# Designing a minibinder against a Bacillales peroxiredoxin

The target was a protein from Bacillales annotated as a peroxiredoxin, a family known for reducing peroxides. The site was a largely hydrophobic surface formed by two helical stretches, one running into the C-terminus, and a neighbouring loop. The binder was a 65-residue miniprotein that met this surface mainly with a helix.

Target sequence: MSREQAPDFCLPTLNKDQTVCLHDLRGKAVLLSFWVTWCPSCQADLPKKEVFARSLDASRFAFYTINVTGREADPDRVEPFIREHGYRFPVLLDHGRSTYDAYEISSVPTSVLINPEGRIVGRYGEETPFTDVIQDLGRLLG

Starting binder: MVELLKKYNKYVRLYRVEDDNGEVRYDVMETDGISGIWTLKASQRHLSLARAIAALLAWEIDQQQ

Modelled complex:
């Protein structure tokens, strides 16, 4: 069965000192997590992403969160939100909601698992325990 | 061969398991602290993912205390 090609993106980091493009991540599994600051489910989910990110060392996969700036009431509040919570997980800023829409995301939080060939192999809403997502990532890495 | 790698809290432990063929996996074990029973919650070939799962499970339990 053919697998859906992940839409490409080039998004700035929160500090705006780097740009991360999906096409530069070929050869790695990629896990993306979409979120906004005001969503209660996101607020409950983000600590799990922080624990995950802190547990990683150099690995064969890439992990990024994507703040959907086009769904923020005030995108300028994203940086203070991250700072005030002490979060260190990677944050990319969507161009409005362009990546969100291209990935056909309908709610947050949503995670998307992409294989090393750039194809989407999993989509996970808030009902999926994040440990299950990590296990799918493990199966993908072999 | 079974080796305890880390005790995350009193409920969650991470083990390295090597079978007779020399193949290694990493098992995350959890207990409810009541039954005396330890349950396999995850088995991973990649140490970093096993650590992530163990840390998450331990963190979640600690939030409930």
């Amino acid at each position: 069965m053919s697998r859906e090609q992940a839409p490409d993106f080039c998004l700035p980091t929160l500090n705006k000192d780097q740009t991360v493009c999906l096409h530069d991540l070929r050869g790695k599994a990629v896990l993306l997590s979409f979120w906004v600051t005001w969503c209660p489910s996101c607020q409950a989910d983000l600590p799990k992403k922080e624990v995950f990110a802190r547990s990683l060392d150099a690995s064969r996969f890439a992990f990024y969160t994507i703040n959907v700036t086009g769904r923020e009431a005030d995108p300028d509040r994203v940086e203070p939100f991250i700072r005030e919570h002490g979060y260190r997980f990677p944050v990319l800023l969507d161009h409005g909601r362009s990546t969100y829409d291209a990935y056909e995301i309908s709610s947050v939080p949503t995670s998307v698992l992409i294989n090393p060939e750039g194809r989407i192999v999993g989509r996970y809403g808030e009902e999926t325990p994040f440990t299950d997502v990590i296990q799918d990532l493990g199966r993908l890495l072999g | 061969m079974v080796e305890l790698l880390k005790k995350y809290n009193k409920y969650v432990r991470l083990y390295r398991v090597e079978d007779d063929n020399g193949e290694v996996r990493y098992d995350v074990m959890e207990t409810d602290g009541i039954s005396g029973i330890w349950t396999l919650k995850a088995s991973q070939r990649h140490l970093s993912l096993a650590r992530a799962i163990a840390a998450l499970l331990a963190w979640e339990i600690d939030q409930q205390q």

All structures here were computed, and every verdict rests on predicted interface quality rather than measured affinity. A script chose the swaps, and each trial was compared with the parent sequence, meaning the best design up to that point.

## The binding helix and the strand before it

The first trial, Q44R, replaced a glutamine on the binder's fourth strand that only grazed target Gln135 and Gly138. Introducing it sharply decreased predicted affinity. No reliable binding pose emerged, so there were no new contacts to inspect. A long, positively charged side chain may have been hard to accommodate against the target's C-terminal helix. The swap was dropped.

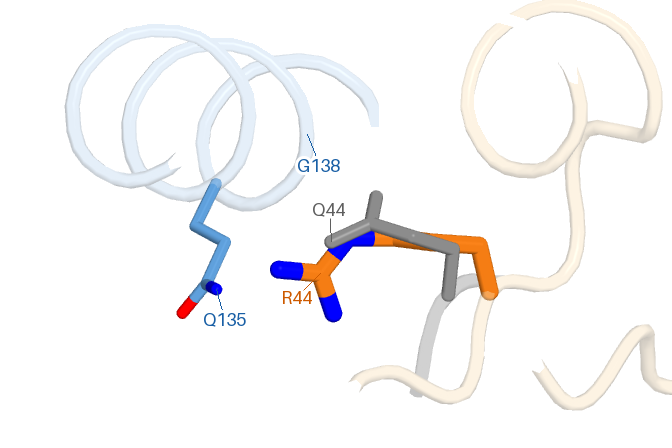
Q44R beside target Gln135 and Gly138, with the old side chain in gray, the new one in orange and target residues in blue. Throughout, dashed lines are the polar contacts of just the one model drawn; the text follows the consensus of the predictions, so the two can differ.

I53V+L56F changed the binder's helix, where Ile53 rested on target Thr131 and Ile134, and Leu56 sat among target Lys48, Val51, Phe130 and Thr131. It would seem that the pair left predicted affinity far lower. Again the complex could not be placed with confidence. An aromatic ring might have overfilled the leucine's enclosed space, although this trial alone could not separate the swaps.

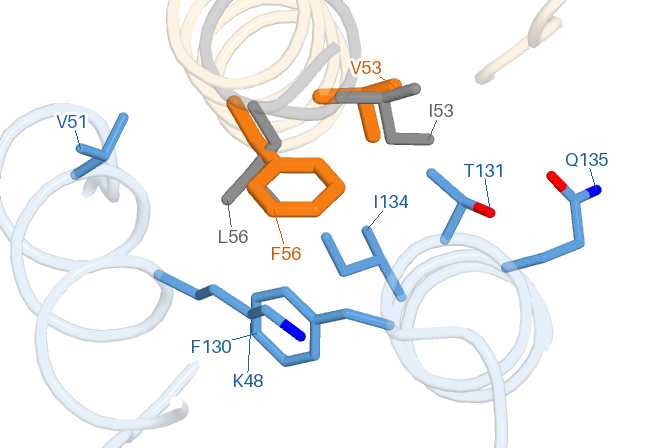
I53V+L56F near target Lys48, Val51, Phe130, Thr131 and Ile134.

L49F enlarged a binder leucine that nestled against target Phe61, Ile134 and Leu137. Grafting it onto the parent sequence loosened the modelled grip. The ring kept target Leu137 but traded the other partners for target Leu56, Gly138 and Leu141. Binder Ala42 and Ile53 reached target Gln135, while binder His46 lost target Leu141. Phenylalanine probably could not settle where leucine had, so equally greasy chemistry came with a poorer fit.

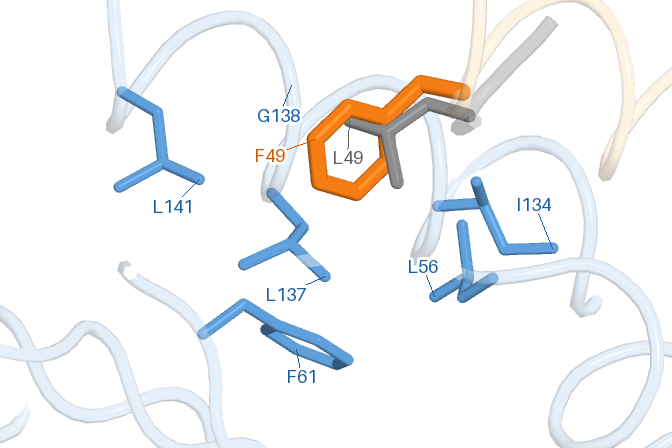
L49F among target Leu56, Phe61, Ile134, Leu137, Gly138 and Leu141.

Y8F+I53V combined a swap at binder Tyr8, which had no lasting target contact, with a shortening of the isoleucine on target Thr131 and Ile134. Introducing them left predicted affinity about unchanged, and the parent sequence stayed. Valine held only target Ile134, Phe8 made no steady contact, and binder Gln44 gained a hydrogen bond to target Gln135. Since valine was tolerated here, L56F became the likelier cause of the earlier collapse.

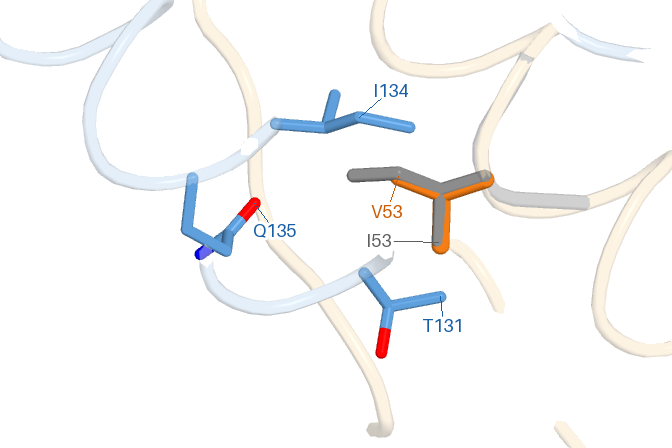
I53V beside target Thr131, Ile134 and Gln135.

## The loop and the first turns of the helix

M29E+H46Q replaced binder Met29, which had no regular target partner, and the loop residue His46, which leaned on target Leu141 and hydrogen-bonded to the backbone of target Gly142. The pair appeared to leave predicted affinity higher, and both swaps were carried forward. Gln46 retained the packing but not the hydrogen bond, and Glu29 stayed out of contact. The contacts did not explain the gain, and neither swap could claim it alone.

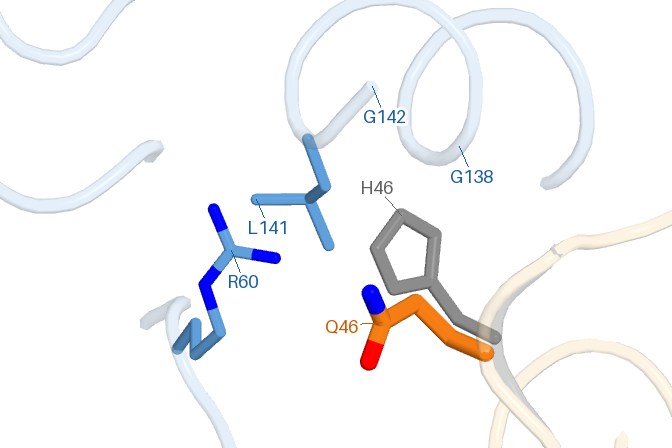
H46Q near target Arg60, Gly138, Leu141 and Gly142.

K41Y+A52L altered binder Lys41, which just brushed target Gln135, and binder Ala52, which lay against target Phe52. Grafting these onto the parent sequence greatly weakened the computed grip, leaving no trustworthy pose. An alanine facing an aromatic ring often marks a close approach with little spare room, so leucine may have wedged the helix away. The tyrosine could also have contributed.

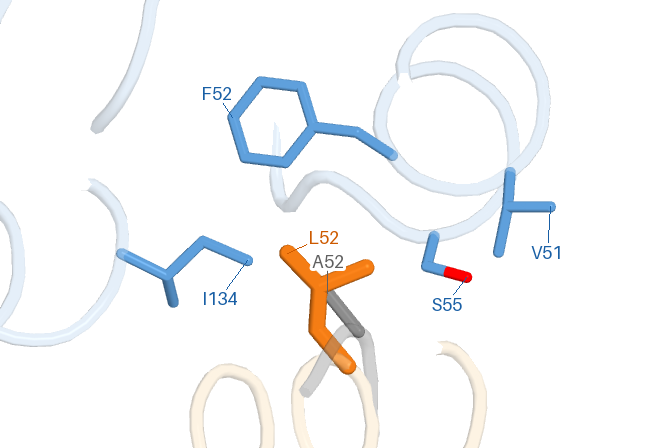
A52L facing target Val51, Phe52, Ser55 and Ile134.

Y8F+S48E paired the swap at the non-contacting Tyr8 with one at binder Ser48, which lightly touched target Ser55 and Asp57. Introducing them increased predicted affinity, and both entered the parent sequence. Glu48 packed against target Leu56, binder Gln44 settled onto target Gln135, and binder Gln46 hydrogen-bonded to the backbones of target Gly138 and Gly142. The longer side chain plausibly helped seat this end of the helix. Phe8 still had no steady partner, but an indirect contribution could not be excluded.

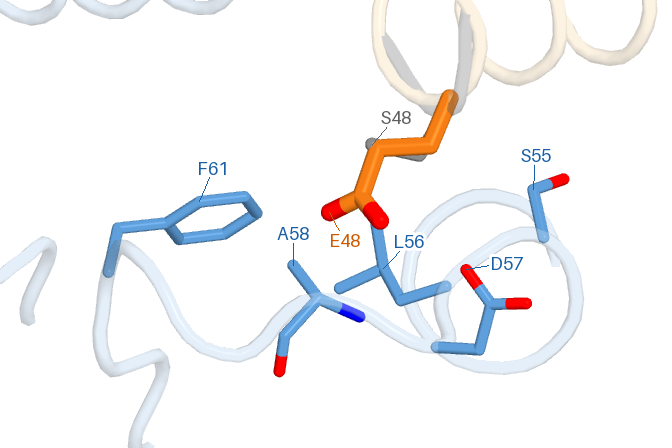
S48E beside target Ser55, Leu56, Asp57, Ala58 and Phe61.

E48R+A52S reversed the charge of the binder glutamate on target Leu56 and added a hydroxyl to the alanine on target Phe52. Together they seemed to leave predicted affinity much lower. Arg48 formed a salt bridge with target Asp57 and a hydrogen bond to the backbone of target Ala58, and Ser52 still met the phenylalanine. However, binder Gln44 lost its packing and Gln46 its backbone hydrogen bonds. The attractive charge pair may have come with a less favorable seating, or the hydroxyl may have been costly against a nonpolar ring.

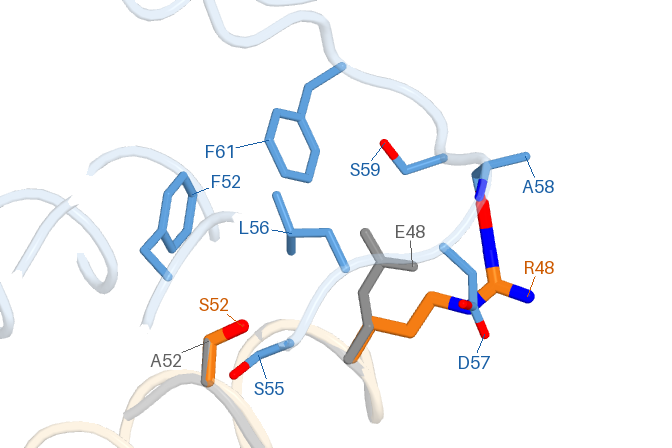
E48R+A52S near target Phe52, Ser55, Leu56, Asp57 and Ala58.

K41L+E48S changed the binder lysine skimming target Gln135 and returned the glutamate on target Leu56 to serine. Grafting them onto the parent sequence loosened the predicted grip. Leu41 hardly touched the target, and Ser48 made only glancing contacts around target Ser55 to Phe61. The Gln44 packing and Gln46 hydrogen bonds vanished again. Their loss in both trials that removed Glu48 suggested it supported that arrangement, though a second swap was present each time.

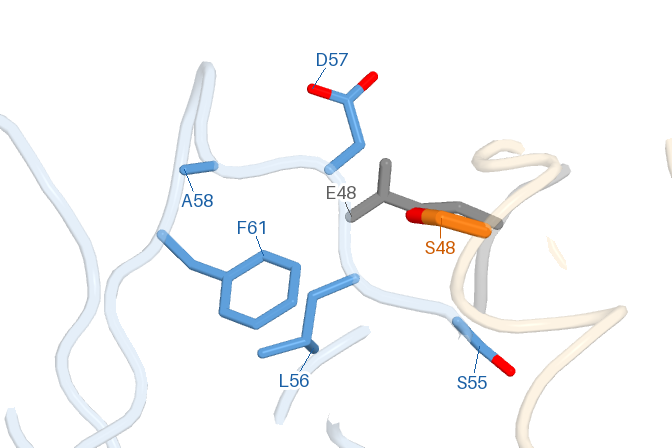
E48S beside target Ser55, Leu56, Asp57, Ala58 and Phe61.

## The strand across the target's C-terminal helix

Q44H replaced the binder glutamine now resting on target Gln135. Introducing it decreased predicted affinity by a wide margin. Histidine packed on the same residue, and binder Arg51 even gained a hydrogen bond to the backbone of target Ser55. These contacts did not account for the drop. As with arginine, a bulkier polar group may simply have suited this spot poorly.

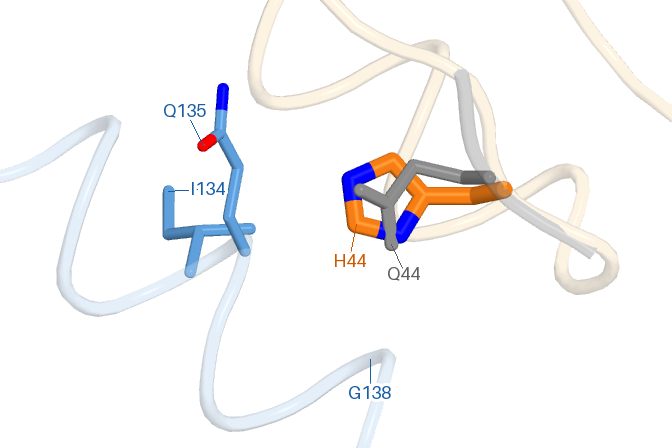
Q44H beside target Ile134, Gln135 and Gly138.

A42Y put a large ring in place of a binder alanine that also lay on target Gln135. It would seem that this left predicted affinity lower. Tyr42 packed on target Thr131, Asp132 and Gln135, hydrogen-bonding to the threonine and aspartate. Binder Gln44 and the backbone of Ser43 also bonded to target Gln135, but binder Gln46 lost its bond to target Gly138. The added bulk perhaps shifted the strand in a way the new polar contacts could not repay.

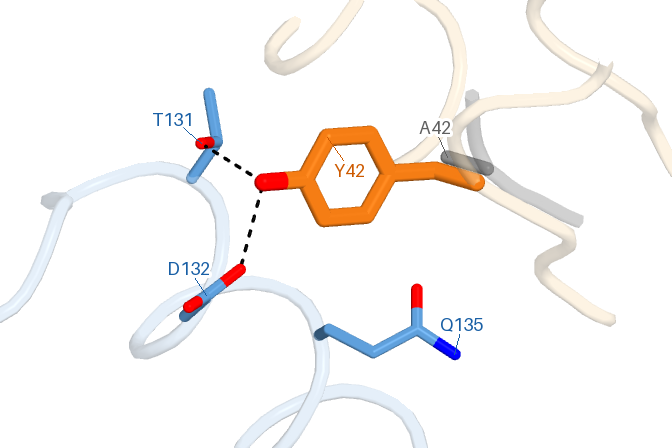
A42Y near target Thr131, Asp132 and Gln135.

A42F+L49F changed that same alanine and the binder leucine on target Phe61, Ile134 and Leu137. Grafting both onto the parent sequence severely loosened the modelled grip. Phe42 covered target Thr131 and Gln135, while Phe49 again gave up target Ile134 and reached Gly138 and Leu141. Binder Ser43 and Gln44 bonded to target Gln135, binder Gln46 switched its bond from target Gly142 to Leu141, and binder Leu57 left target Thr131. A ring at either position had already fared poorly, so the penalties may have compounded.

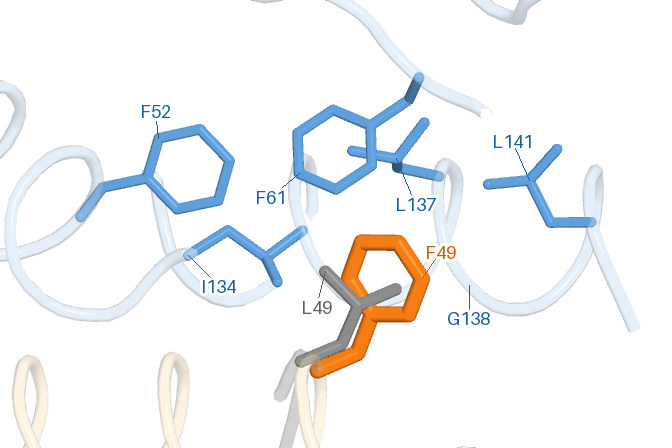
L49F among target Phe52, Phe61, Ile134, Leu137, Gly138 and Leu141.

Q44L exchanged the binder glutamine on target Gln135 for a nonpolar residue of similar size. Introducing it increased predicted affinity, and it joined the parent sequence. Leu44 kept the same partner, and binder Gln46 now packed on target Gly138 as well. Glycine leaves a shallow hollow on a helix surface, and leucine could probably lie beside it without the cost of burying polar atoms. That reading also fitted the results for arginine and histidine.

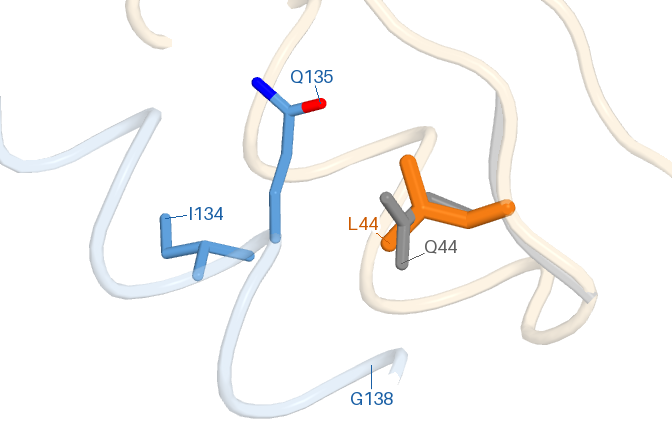
Q44L beside target Ile134, Gln135 and Gly138.

## The middle and far end of the helix

A55G+E60K changed binder Ala55, in faint contact with target Val51 and Ser55, and binder Glu60, which formed a salt bridge with target Lys48. The pair appeared to leave predicted affinity lower. Gly55 only grazed the valine, and Lys60 found no stable partner. Binder Glu48 and Arg51 also lost links they had by then formed, a hydrogen bond to target Ala58 and a salt bridge to target Asp57. Like charges near the target's lysine and a helix destabilized by glycine were both plausible causes.

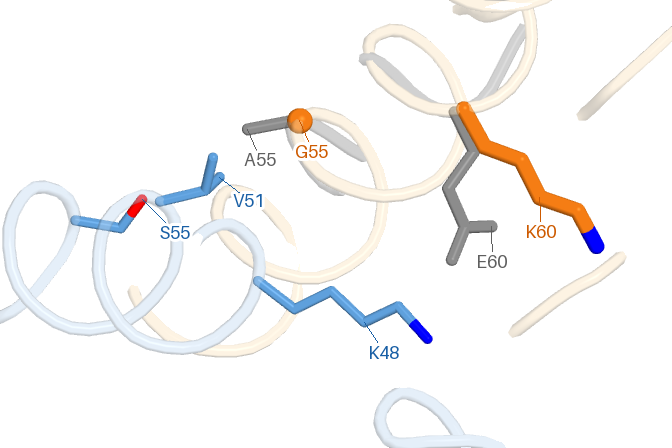
A55G+E60K near target Lys48, Val51 and Ser55.

I53E placed a charge where the binder's isoleucine covered target Thr131, Ile134 and Gln135. Grafting it onto the parent sequence weakened the computed grip. Glutamate kept the threonine and hydrogen-bonded to the glutamine, but lost target Ile134, and the links from binder Glu48 and Arg51 disappeared too. The tolerated valine had kept target Ile134, which suggested that nonpolar cover of that residue was this position's main job.

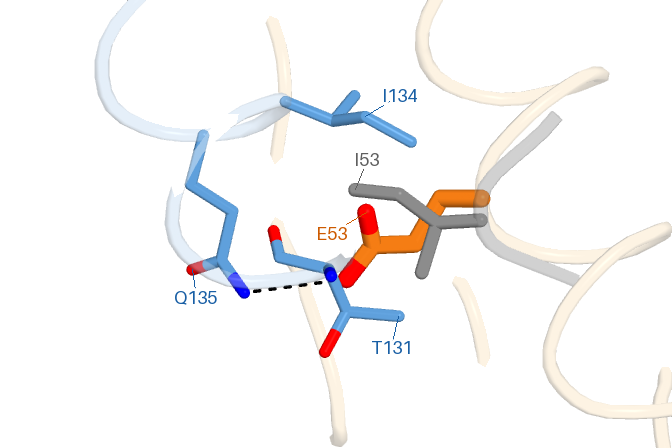
I53E beside target Thr131, Ile134 and Gln135.

A42I+L57V enlarged the binder alanine on target Gln135 and shortened the binder leucine on target Thr131. Introducing them decreased predicted affinity. Ile42 gained no new partner, Val57 fell out of steady contact, and binder Ile53 lost target Gln135. Crowding on the strand or lost reach on the helix could each have been responsible.

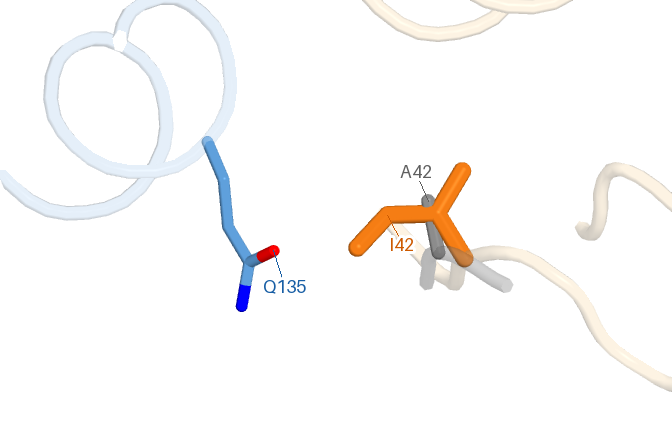
A42I against target Gln135.

L56Q made polar the binder leucine enclosed by target Lys48, Val51, Phe130 and Thr131. It would seem that this left predicted affinity lower. Glutamine kept those neighbours and added a hydrogen bond to the backbone of target Lys48. Yet binder Gln46 lost its packing on target Leu141, Glu48 its bond to target Ala58, and Glu60 its salt bridge. The new bond probably could not pay for burying an amide in a mostly hydrophobic pocket.

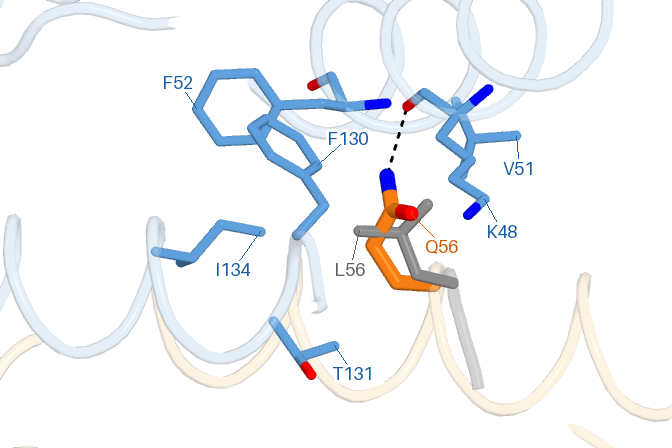
L56Q among target Lys48, Val51, Phe52, Phe130, Thr131 and Ile134.

## The interface as a whole

The best design overall carried Y8F+M29E+Q44L+H46Q+S48E. It was predicted to bind far better than the starting binder, with a confidently modelled interface.

Final binder: MVELLKKFNKYVRLYRVEDDNGEVRYDVEETDGISGIWTLKASLRQLELARAIAALLAWEIDQQQ

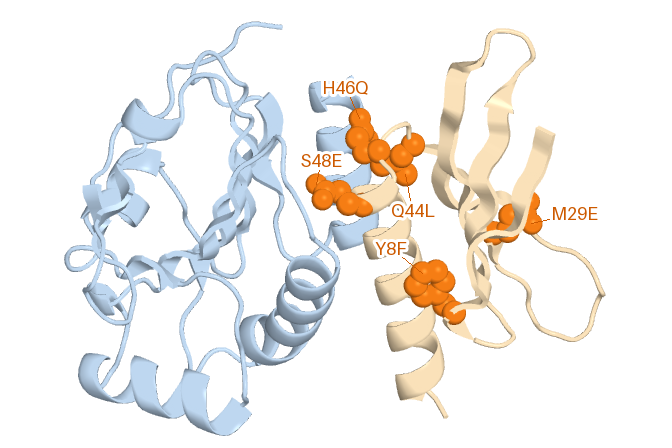
The whole final complex, with the target in pale blue, the binder in pale orange and side chains that differ from the start as orange spheres.

The predictions favored a closely fitted, mostly aliphatic helix face. That meant binder Leu49 on target Phe61, Ile134 and Leu137, a small Ala52 against target Phe52, isoleucine or perhaps valine at 53 over target Ile134, and Leu56 in the pocket by target Val51 and Phe130. Binder Leu57 on target Thr131 and Trp59 on target Pro47, Lys48 and Val51 extended that face, though the tryptophan was never varied. On the strand, a small Ala42 and a nonpolar Leu44 were preferred against target Gln135.

Around the rim, the favored design was polar. Binder Gln46 bonded to the backbones of target Gly138 and Gly142, while binder Arg51 and Glu60 paired with target Asp57 and Lys48. Binder Glu48 bonded to the backbone of target Ala58 and was retained despite the like charge of target Asp57 nearby.

The predictions argued against aromatic rings at binder positions 42, 49 and probably 56, arginine or histidine at 44, and the polar replacements tried at 53 and 56. With less certainty, they also disfavored changing Ala52 or reversing the charge at 48 or 60. An extra hydrogen bond or salt bridge did not earn a better prediction when it came at the expense of the surrounding fit.